Mutating a minibinder against RimM

A tyrosine on a strand of the ribosome maturation factor RimM, from Bacillota, lies between two largely hydrophobic patches, and the 76-residue minibinder described here starts with a phenylalanine on each. All structures are computed, and the verdicts on binding come from evaluating those models rather than from measurement.

The target: MKKLLDIGIITGAHGVKGEIKVLPISADASNFHSLKKVLIKGTPYIVTSVRFVKNQALLKLDTINDRTTADTCKGNYVSITREQAVPLEKDTYYMEDIIGCDVFEKNEFTGVITDIIETGSNDVYDIDGSDGKYRRQILLPAIKSVVLNIDIVNKRIDVLIPKGLLDDEYI

The starting binder: SNYNFKFERLGRANDALIKLNIQFFMGASIDEIKEIIEDLEDIIETQDDPEMVKFLKKLVEKLKELLEEKEEEERQ

A model of the two together, with the target as the first chain:
Amino acid sequence: MKKLLDIGIITGAHGVKGEIKVLPISADASNFHSLKKVLIKGTPYIVTSVRFVKNQALLKLDTINDRTTADTCKGNYVSITREQAVPLEKDTYYMEDIIGCDVFEKNEFTGVITDIIETGSNDVYDIDGSDGKYRRQILLPAIKSVVLNIDIVNKRIDVLIPKGLLDDEYI
Amino acid sequence: SNYNFKFERLGRANDALIKLNIQFFMGASIDEIKEIIEDLEDIIETQDDPEMVKFLKKLVEKLKELLEEKEEEERQ
């Protein structure tokens, strides 16, 4: 399931052709003029024109062709998908997408990521493993030799826990 | 090298976004500012996202301040 980024809120209709007035709620309002597709209440629309009047974006959408229909959108978010946003670099993830993922080792549930700890070198996954195989907290370095797969859509991360990491009796 | 992952935080609405919106409304007419205030107040009444309500209420407050300044300027 794709997470949406809300970029504006619809304040009403403009004109008889059913343009929607959109108040920007994203710091980068200049990106509106390059929009090709948006979502409103999860429904995708093709943006056929974008213009600005004073202080609001006016969007013409492909299936909204009169003022009455456009007015029904008032109060809804205008959203884009993560893929439409500025692409993240390879092997870069939002912390909000990683926190809450289930962690598996060799297809066995190991725990849930509750935090990402910045250490100045490698970041560390803080894993609540109380319901997992090892029944303990696991602090796992977020490096490619340890983290084998990240599946944001299914909220699943596959790992290979280094030998000896869990042998510390005082943890 | 590329042996590590990078993690970013999502952006969020804040006071800077309020200031940006007010700058856009500086060029609007009194009637246009009144219209957006009414539209935002209608949305506030029906919006169930508490963070959006908080943002919109603060924006409306600042727009009303701007409106008052413009009305005073026209009387002079």

That tyrosine is the target's Tyr93. The binder's N-terminal segment pairs with it as a strand, while the binder's helices cover a neighbouring surface that includes RimM's Ile9, Lys21, Ile25 and Lys74. Each mutant is compared with the parent, meaning the best design so far.

We begin with F5Y+F25Y+E35D+L56D. Binder Phe5 lies among the target's Tyr93, Ile143, Val147 and Ile150, Phe25 rests on target Leu23 and Asn55, Glu35 pairs with target Lys21, and Leu56 grazes target Ile9 and Leu23. Predicted binding is essentially unchanged. The new tyrosines hydrogen-bond to the target backbone and Asp56 to RimM's Tyr77, but salt bridges to its Lys21 and Lys74 disappear, so gains and losses may cancel.

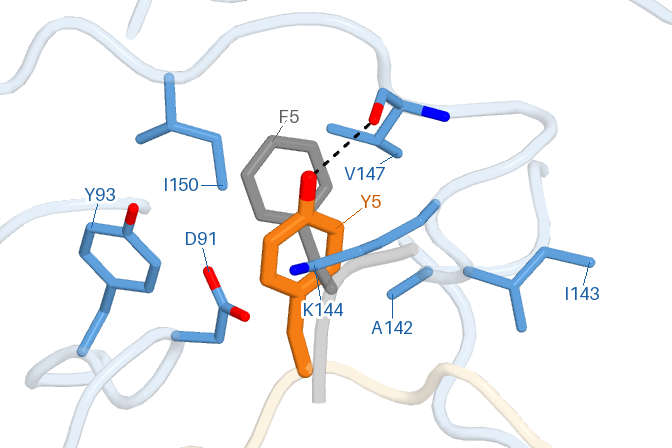
F5Y beside target Tyr93, Ile143, Val147 and Ile150, with the old side chain gray, the new one orange and target residues blue. Each close-up shows one of several predicted models, with close polar atoms joined by dashes; only those that persist from model to model count as bonds in the text.

F7Y adds a hydroxyl to the ring in the other patch, formed by the target's Tyr93, Met95, Ile98, Ile116, Asp123, Tyr125 and Ala142. The prediction shows neither gain nor loss. The tyrosine keeps most of the packing and hydrogen-bonds to target Tyr125, which perhaps just repays the cost of taking a hydroxyl out of water.

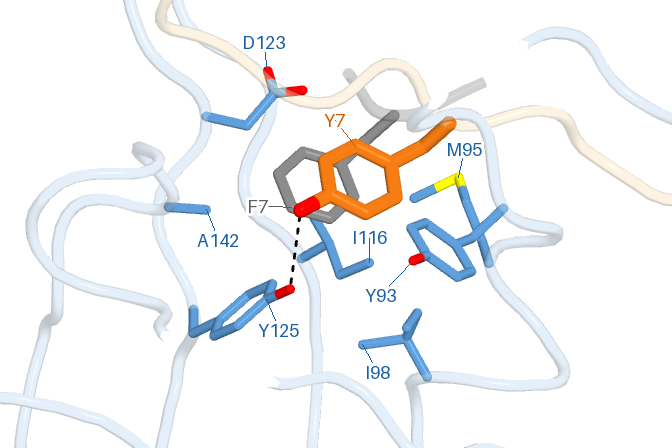
F7Y among target Tyr93, Met95, Ile98, Ile116 and Tyr125.

F25A removes the binder ring that leans on RimM's Leu23 and Asn55. Modelled binding stays level. Alanine makes no lasting contact, and binder Asn21 now packs on target Asn55, so the ring appears dispensable.

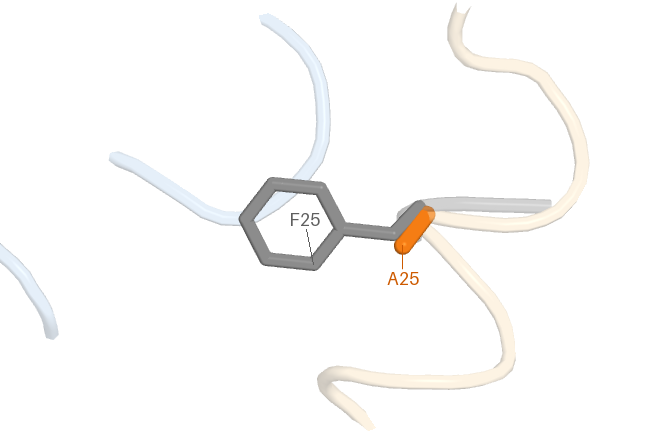
F25A, with the old binder overlaid on the new pose and no target residue near enough to draw.

E32D+I36L alters the second helix, where Glu32 lies against target Lys54 and Ile36 against target Thr11. The pair is predicted to strengthen binding and becomes the parent. The shorter Asp32 forms a salt bridge with that lysine, and Leu36 packs on target Leu23 instead. Better charge pairing and a more hydrophobic partner could each help, and their effects cannot be separated here.

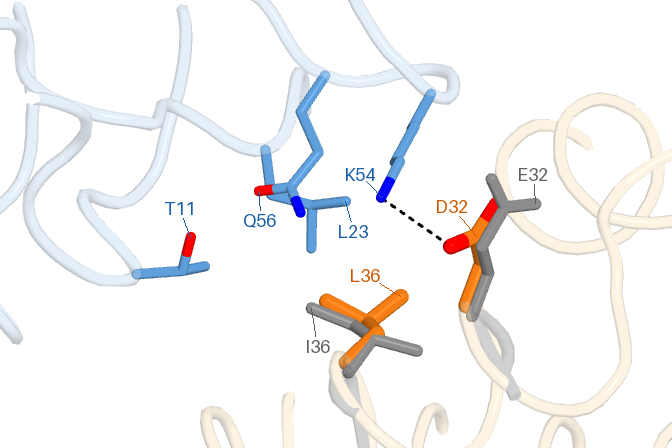
E32D+I36L near target Thr11, Leu23, Lys54 and Gln56, with the old binder overlaid on the new pose.

L10D puts a charge on a loop residue that packs against the target's Leu5, Tyr94 and Glu96. The result is a predicted loss. Asp10 finds no stable partner and the binder adopts a different pose, plausibly because a carboxylate suits neither the hydrophobic neighbours nor the glutamate.

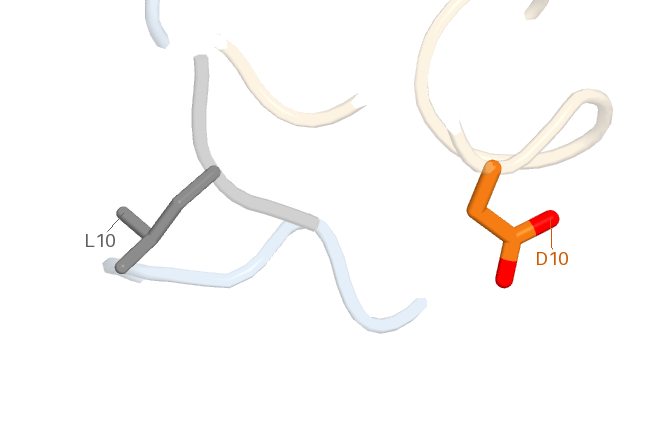
L10D, with the old binder overlaid on the new pose and no target residue within drawing range.

F7K replaces the ring in RimM's Met95 and Ile116 pocket with a lysine. This is predicted to strengthen binding, and the mutant takes over as parent. Lys7 lies along target Met95 and forms a salt bridge with target Glu118, while the binder strand slides by two residues. Binder Phe5 moves into the vacated pocket, and Tyr3 takes the old place of Phe5 beside target Val147 and Ile150. The gain probably reflects this new register, which keeps a ring in both pockets and adds a charge pair.

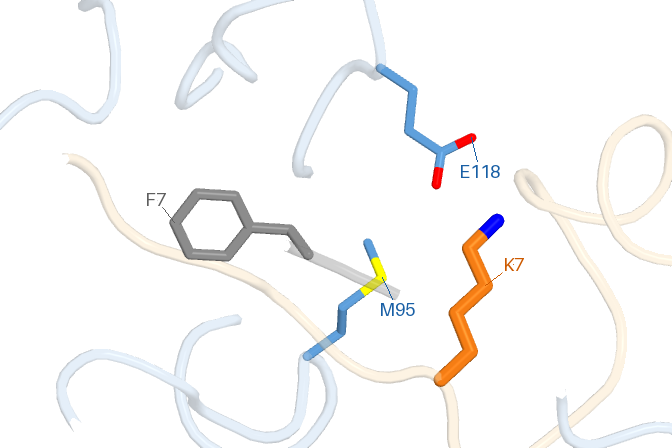
F7K with target Met95 and Glu118, the old binder overlaid on the new pose.

F5N+F24R changes the pocket's new occupant together with Phe24, which contacts target Asn55. Predicted binding holds steady. Asn5 loses the pocket and the pose shifts, but binder Arg24 hydrogen-bonds to the backbone of target Pro24 and Ser26, and binder Arg9 pairs with target Asp115 and Asp126. These polar contacts may compensate.

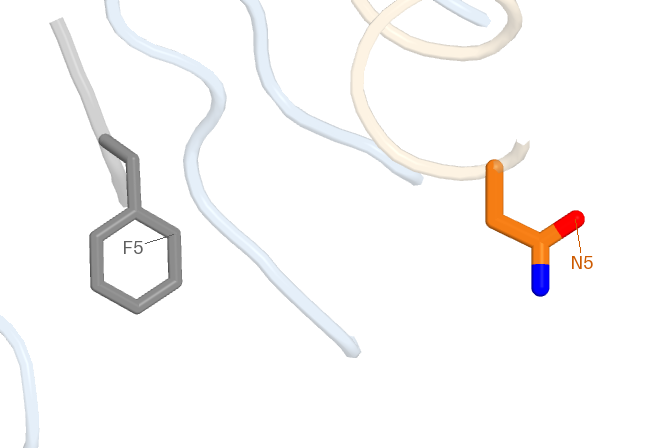
F5N from F5N+F24R, with the old binder overlaid on the new pose and no target residue close enough to show.

F5N alone takes the same ring away from RimM's Tyr93, Met95 and Ile116, leaving binder Phe24 in place. It is predicted to weaken binding. Again Asn5 has no lasting contact and the pose shifts. The ring evidently contributes, and the contrast with the double mutant suggests that Arg24 offsets its removal.

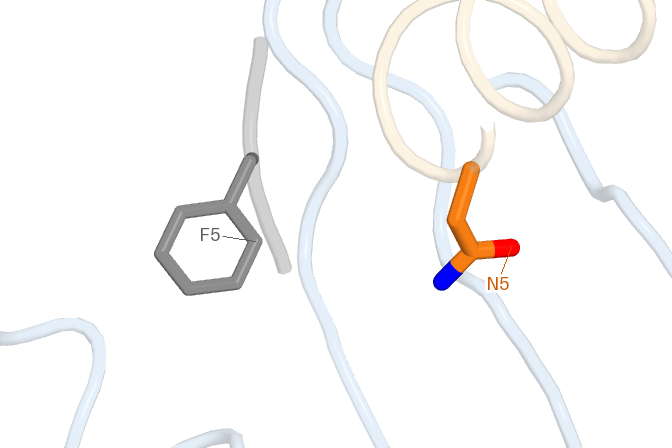
F5N alone, with the old binder overlaid on the new pose and no target residue drawn.

In Y3K+E35W, the outgoing tyrosine fills the target's Ile143, Val147 and Ile150 pocket, and the glutamate pairs with target Lys21. The mutant comes out as a predicted loss. Neither replacement holds a contact, and the pose shifts. The emptied pocket is my main suspect, since the Glu35 salt bridge also vanished in the earlier neutral mutant containing E35D, but neither mutation is tested alone.

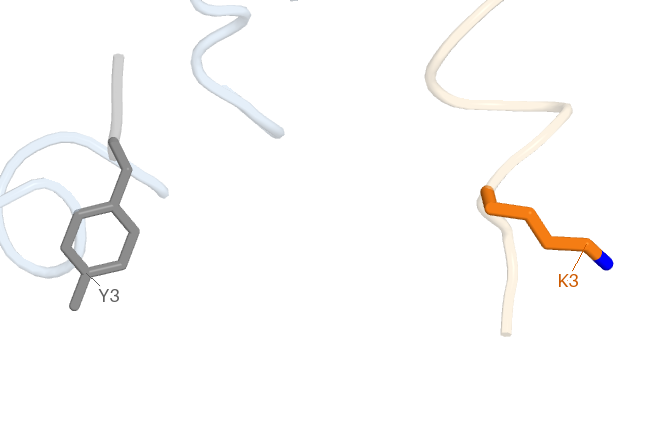
Y3K, with the old binder overlaid on the new pose and no target residue near enough to appear.

F55Y modifies a ring on the third helix that packs on target Ile9 and Ile25. It makes no appreciable difference to predicted binding. Tyr55 only brushes those isoleucines, suggesting that close packing here is not critical.

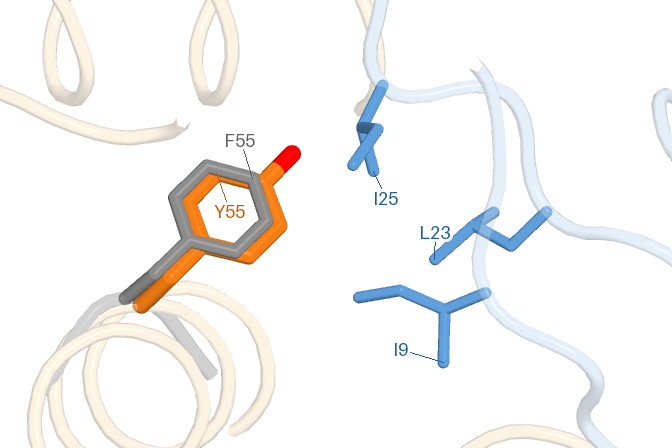
F55Y beside target Ile9, Leu23 and Ile25.

F5I+R12H+E35K+L56A reaches across the interface. Binder Phe5 fills the Met95 pocket of RimM, Arg12 and Glu35 pair with target Asp115 and Lys21 respectively, and Leu56 touches target Ile9. The predicted loss is large. Ile5 reaches only part of the pocket, His12 and Ala56 make no stable contacts, and Lys35 brings a like charge near the target lysine. Several of these costs may add up.

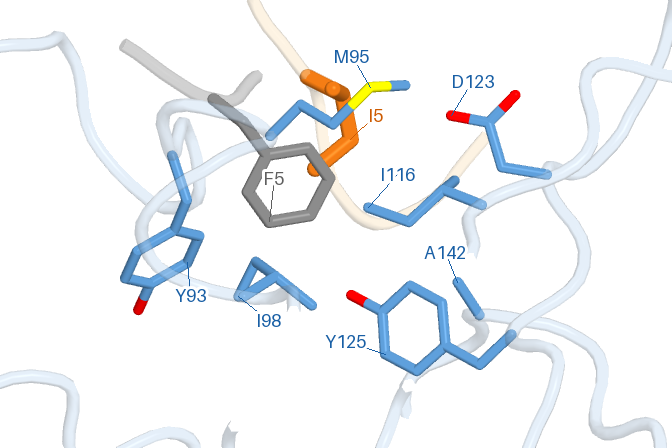
F5I among target Tyr93, Met95, Ile98, Ile116 and Tyr125.

In N4D+L17W+F24D+D39L, Asn4 is a strand residue paired with target Asp91 and Tyr93, Leu17 rests on target Ile25 and Ser26, Phe24 meets target Asn55, and Asp39 bridges target Lys21 and Lys74. Together the mutations are predicted to weaken binding severely. No reliable pose emerges, so contacts cannot explain the result. Charge repulsion at position 4, crowding at 17 and lost salt bridges at 39 are all conceivable.

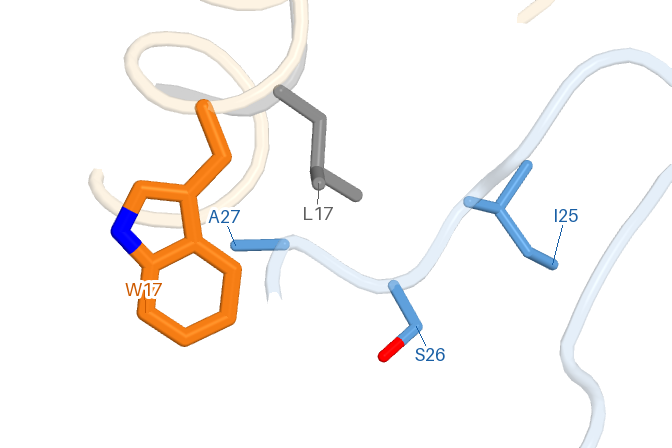
L17W near target Ile25, Ser26 and Ala27, with the mutant overlaid on the parent's pose.

R12Q+D39E changes the arginine paired with RimM's Asp115 and the aspartate between its Lys21 and Lys74. The modelled binding is much the same. Gln12 has no persistent contact and Glu39 keeps only the bridge to target Lys21, so the missing charge pairs seem expendable.

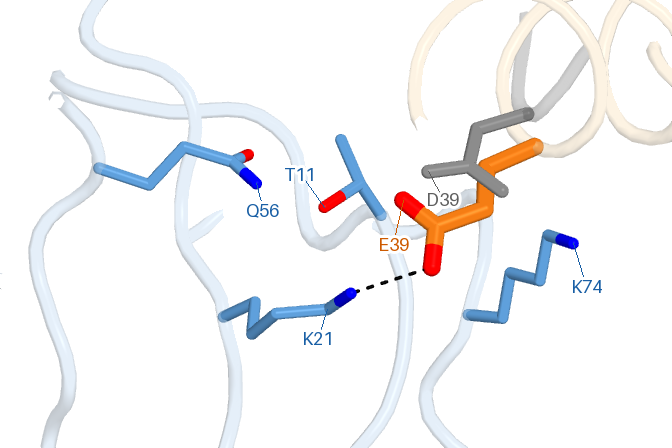
D39E beside target Thr11, Lys21, Gln56 and Lys74.

R9M+A13V falls in the loop after the binder strand, where Arg9 grazes target Asp6 and Ala13 has no regular target contact. A large predicted loss follows, and the complex cannot be modelled with confidence. The parent's contacts do not account for this, though the mutations might disturb the loop that positions the strand relative to the helices.

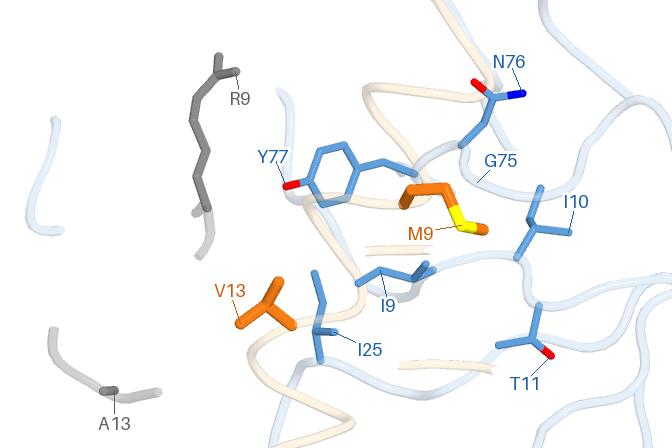
R9M+A13V near target Ile9, Thr11, Ile25 and Tyr77, with the mutant overlaid on the parent's pose.

In E8P+N21L+F24R+T46K, Glu8 pairs with target Arg82 but also sits close to the like-charged target Glu96. Binder Asn21 skims target Leu23 and Pro24, Phe24 contacts target Asn55, and Thr46 has no steady partner. This combination gives a predicted gain and is carried forward. Pro8 packs on target Leu5 and Glu96 without the repulsion and may stiffen the loop, while Arg24 hydrogen-bonds to the backbone of target Ser26. Binder Leu21 and Lys46 touch little or nothing, making proline and arginine the likelier contributors, though neither is isolated here.

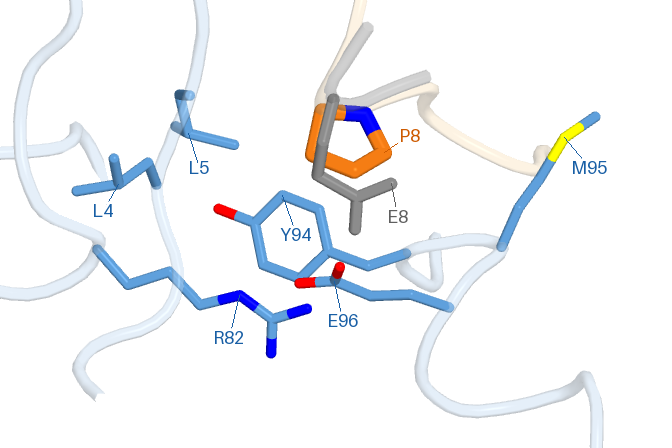
E8P among target Leu5, Arg82, Tyr94 and Glu96.

Y3F+K6Q removes a hydroxyl bonded to the backbone of RimM's Val147 and replaces a lysine lying on its Leu88 and Tyr94. Binding is predicted to stay as it is. Phe3 keeps the pocket packing, and Gln6 turns to target Thr92 while preserving the strand pairing. Ring and backbone appear to matter more than hydroxyl and charge.

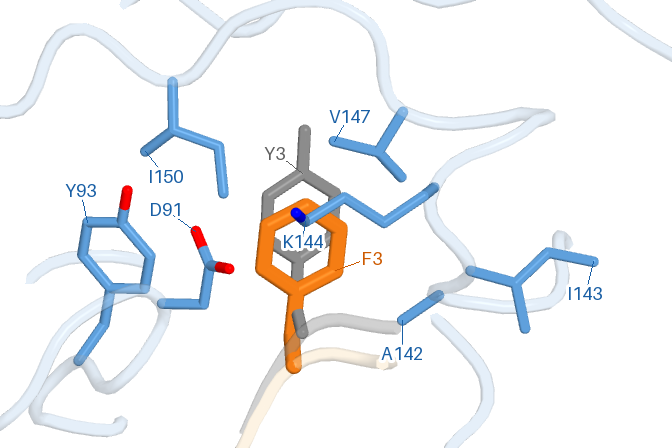
Y3F among target Tyr93, Ile143, Val147 and Ile150.

E72A trims a third-helix glutamate that has no steady contact with RimM. There is no predicted effect to speak of. Alanine makes no contact either, as expected away from the interface.

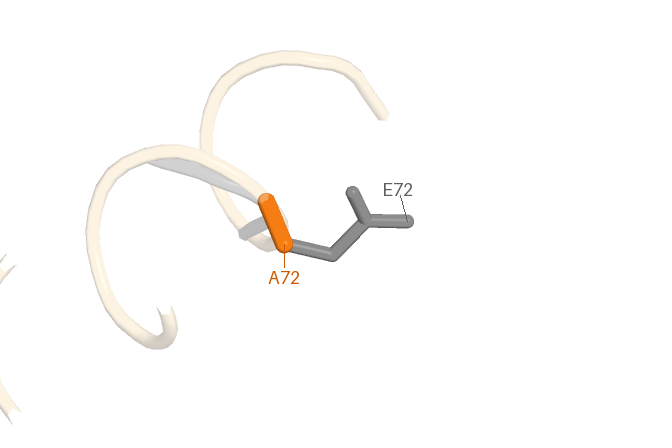
E72A, with the old binder overlaid on the new pose and no target residue close enough to draw.

F5N+N14D takes the ring from the target's Met95 pocket and changes a loop asparagine with no lasting target contact. Predicted binding matches the parent's. This time Asn5 stays in the pocket, hydrogen-bonding to target Asp123 and Tyr125, while Asp14 makes no contact. The parent now carries Arg24, so both neutral F5N mutants share that arginine, consistent with its cushioning the change.

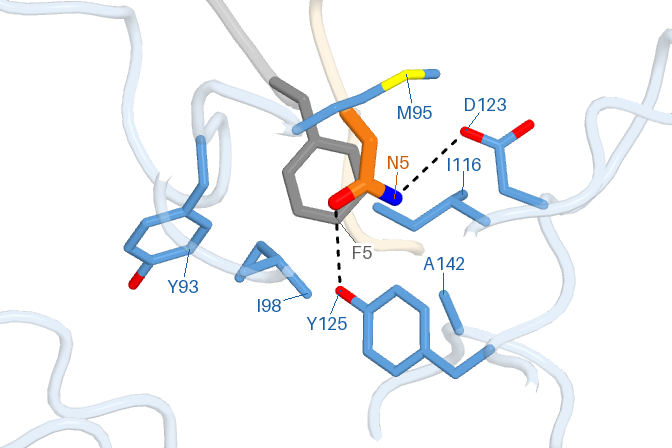
F5N among target Met95, Ile116, Asp123 and Tyr125.

The best design overall carries F7K+E8P+N21L+F24R+E32D+I36L+T46K. It has a confidently modelled interface and is predicted to bind far more strongly than the start.

Its sequence: SNYNFKKPRLGRANDALIKLLIQRFMGASIDDIKELIEDLEDIIEKQDDPEMVKFLKKLVEKLKELLEEKEEEERQ

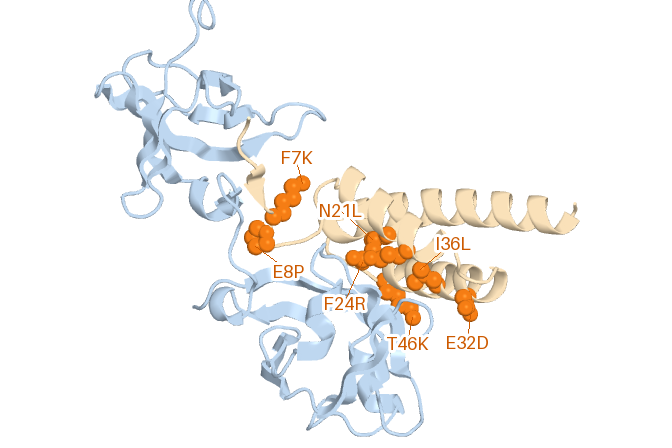
The final complex, with the target pale blue, the binder pale orange and side chains that differ from the start as orange spheres.

The predictions favor a binder strand paired through positions 4 and 6 with RimM's Asp91 to Met95 stretch, with a ring in each adjoining pocket. Position 3 takes tyrosine or phenylalanine against target Val147 and Ile150. Position 5 is safest as phenylalanine against target Met95 and Ile116, with asparagine tolerated only in designs carrying Arg24. Lysine at 7, reaching target Glu118, favors this register. Proline at 8, arginine at 24, aspartate at 32 facing target Lys54 and leucine at 36 all belong to combinations with predicted gains.

The models also favor keeping position 10 hydrophobic and the second helix acidic where it faces the target's lysines, although individual salt bridges can be spared, as can the ring at 25. They argue against aspartate at 10 and, less certainly because other mutations came along, against lysine at 3, isoleucine at 5 and changing Arg9 and Ala13 together.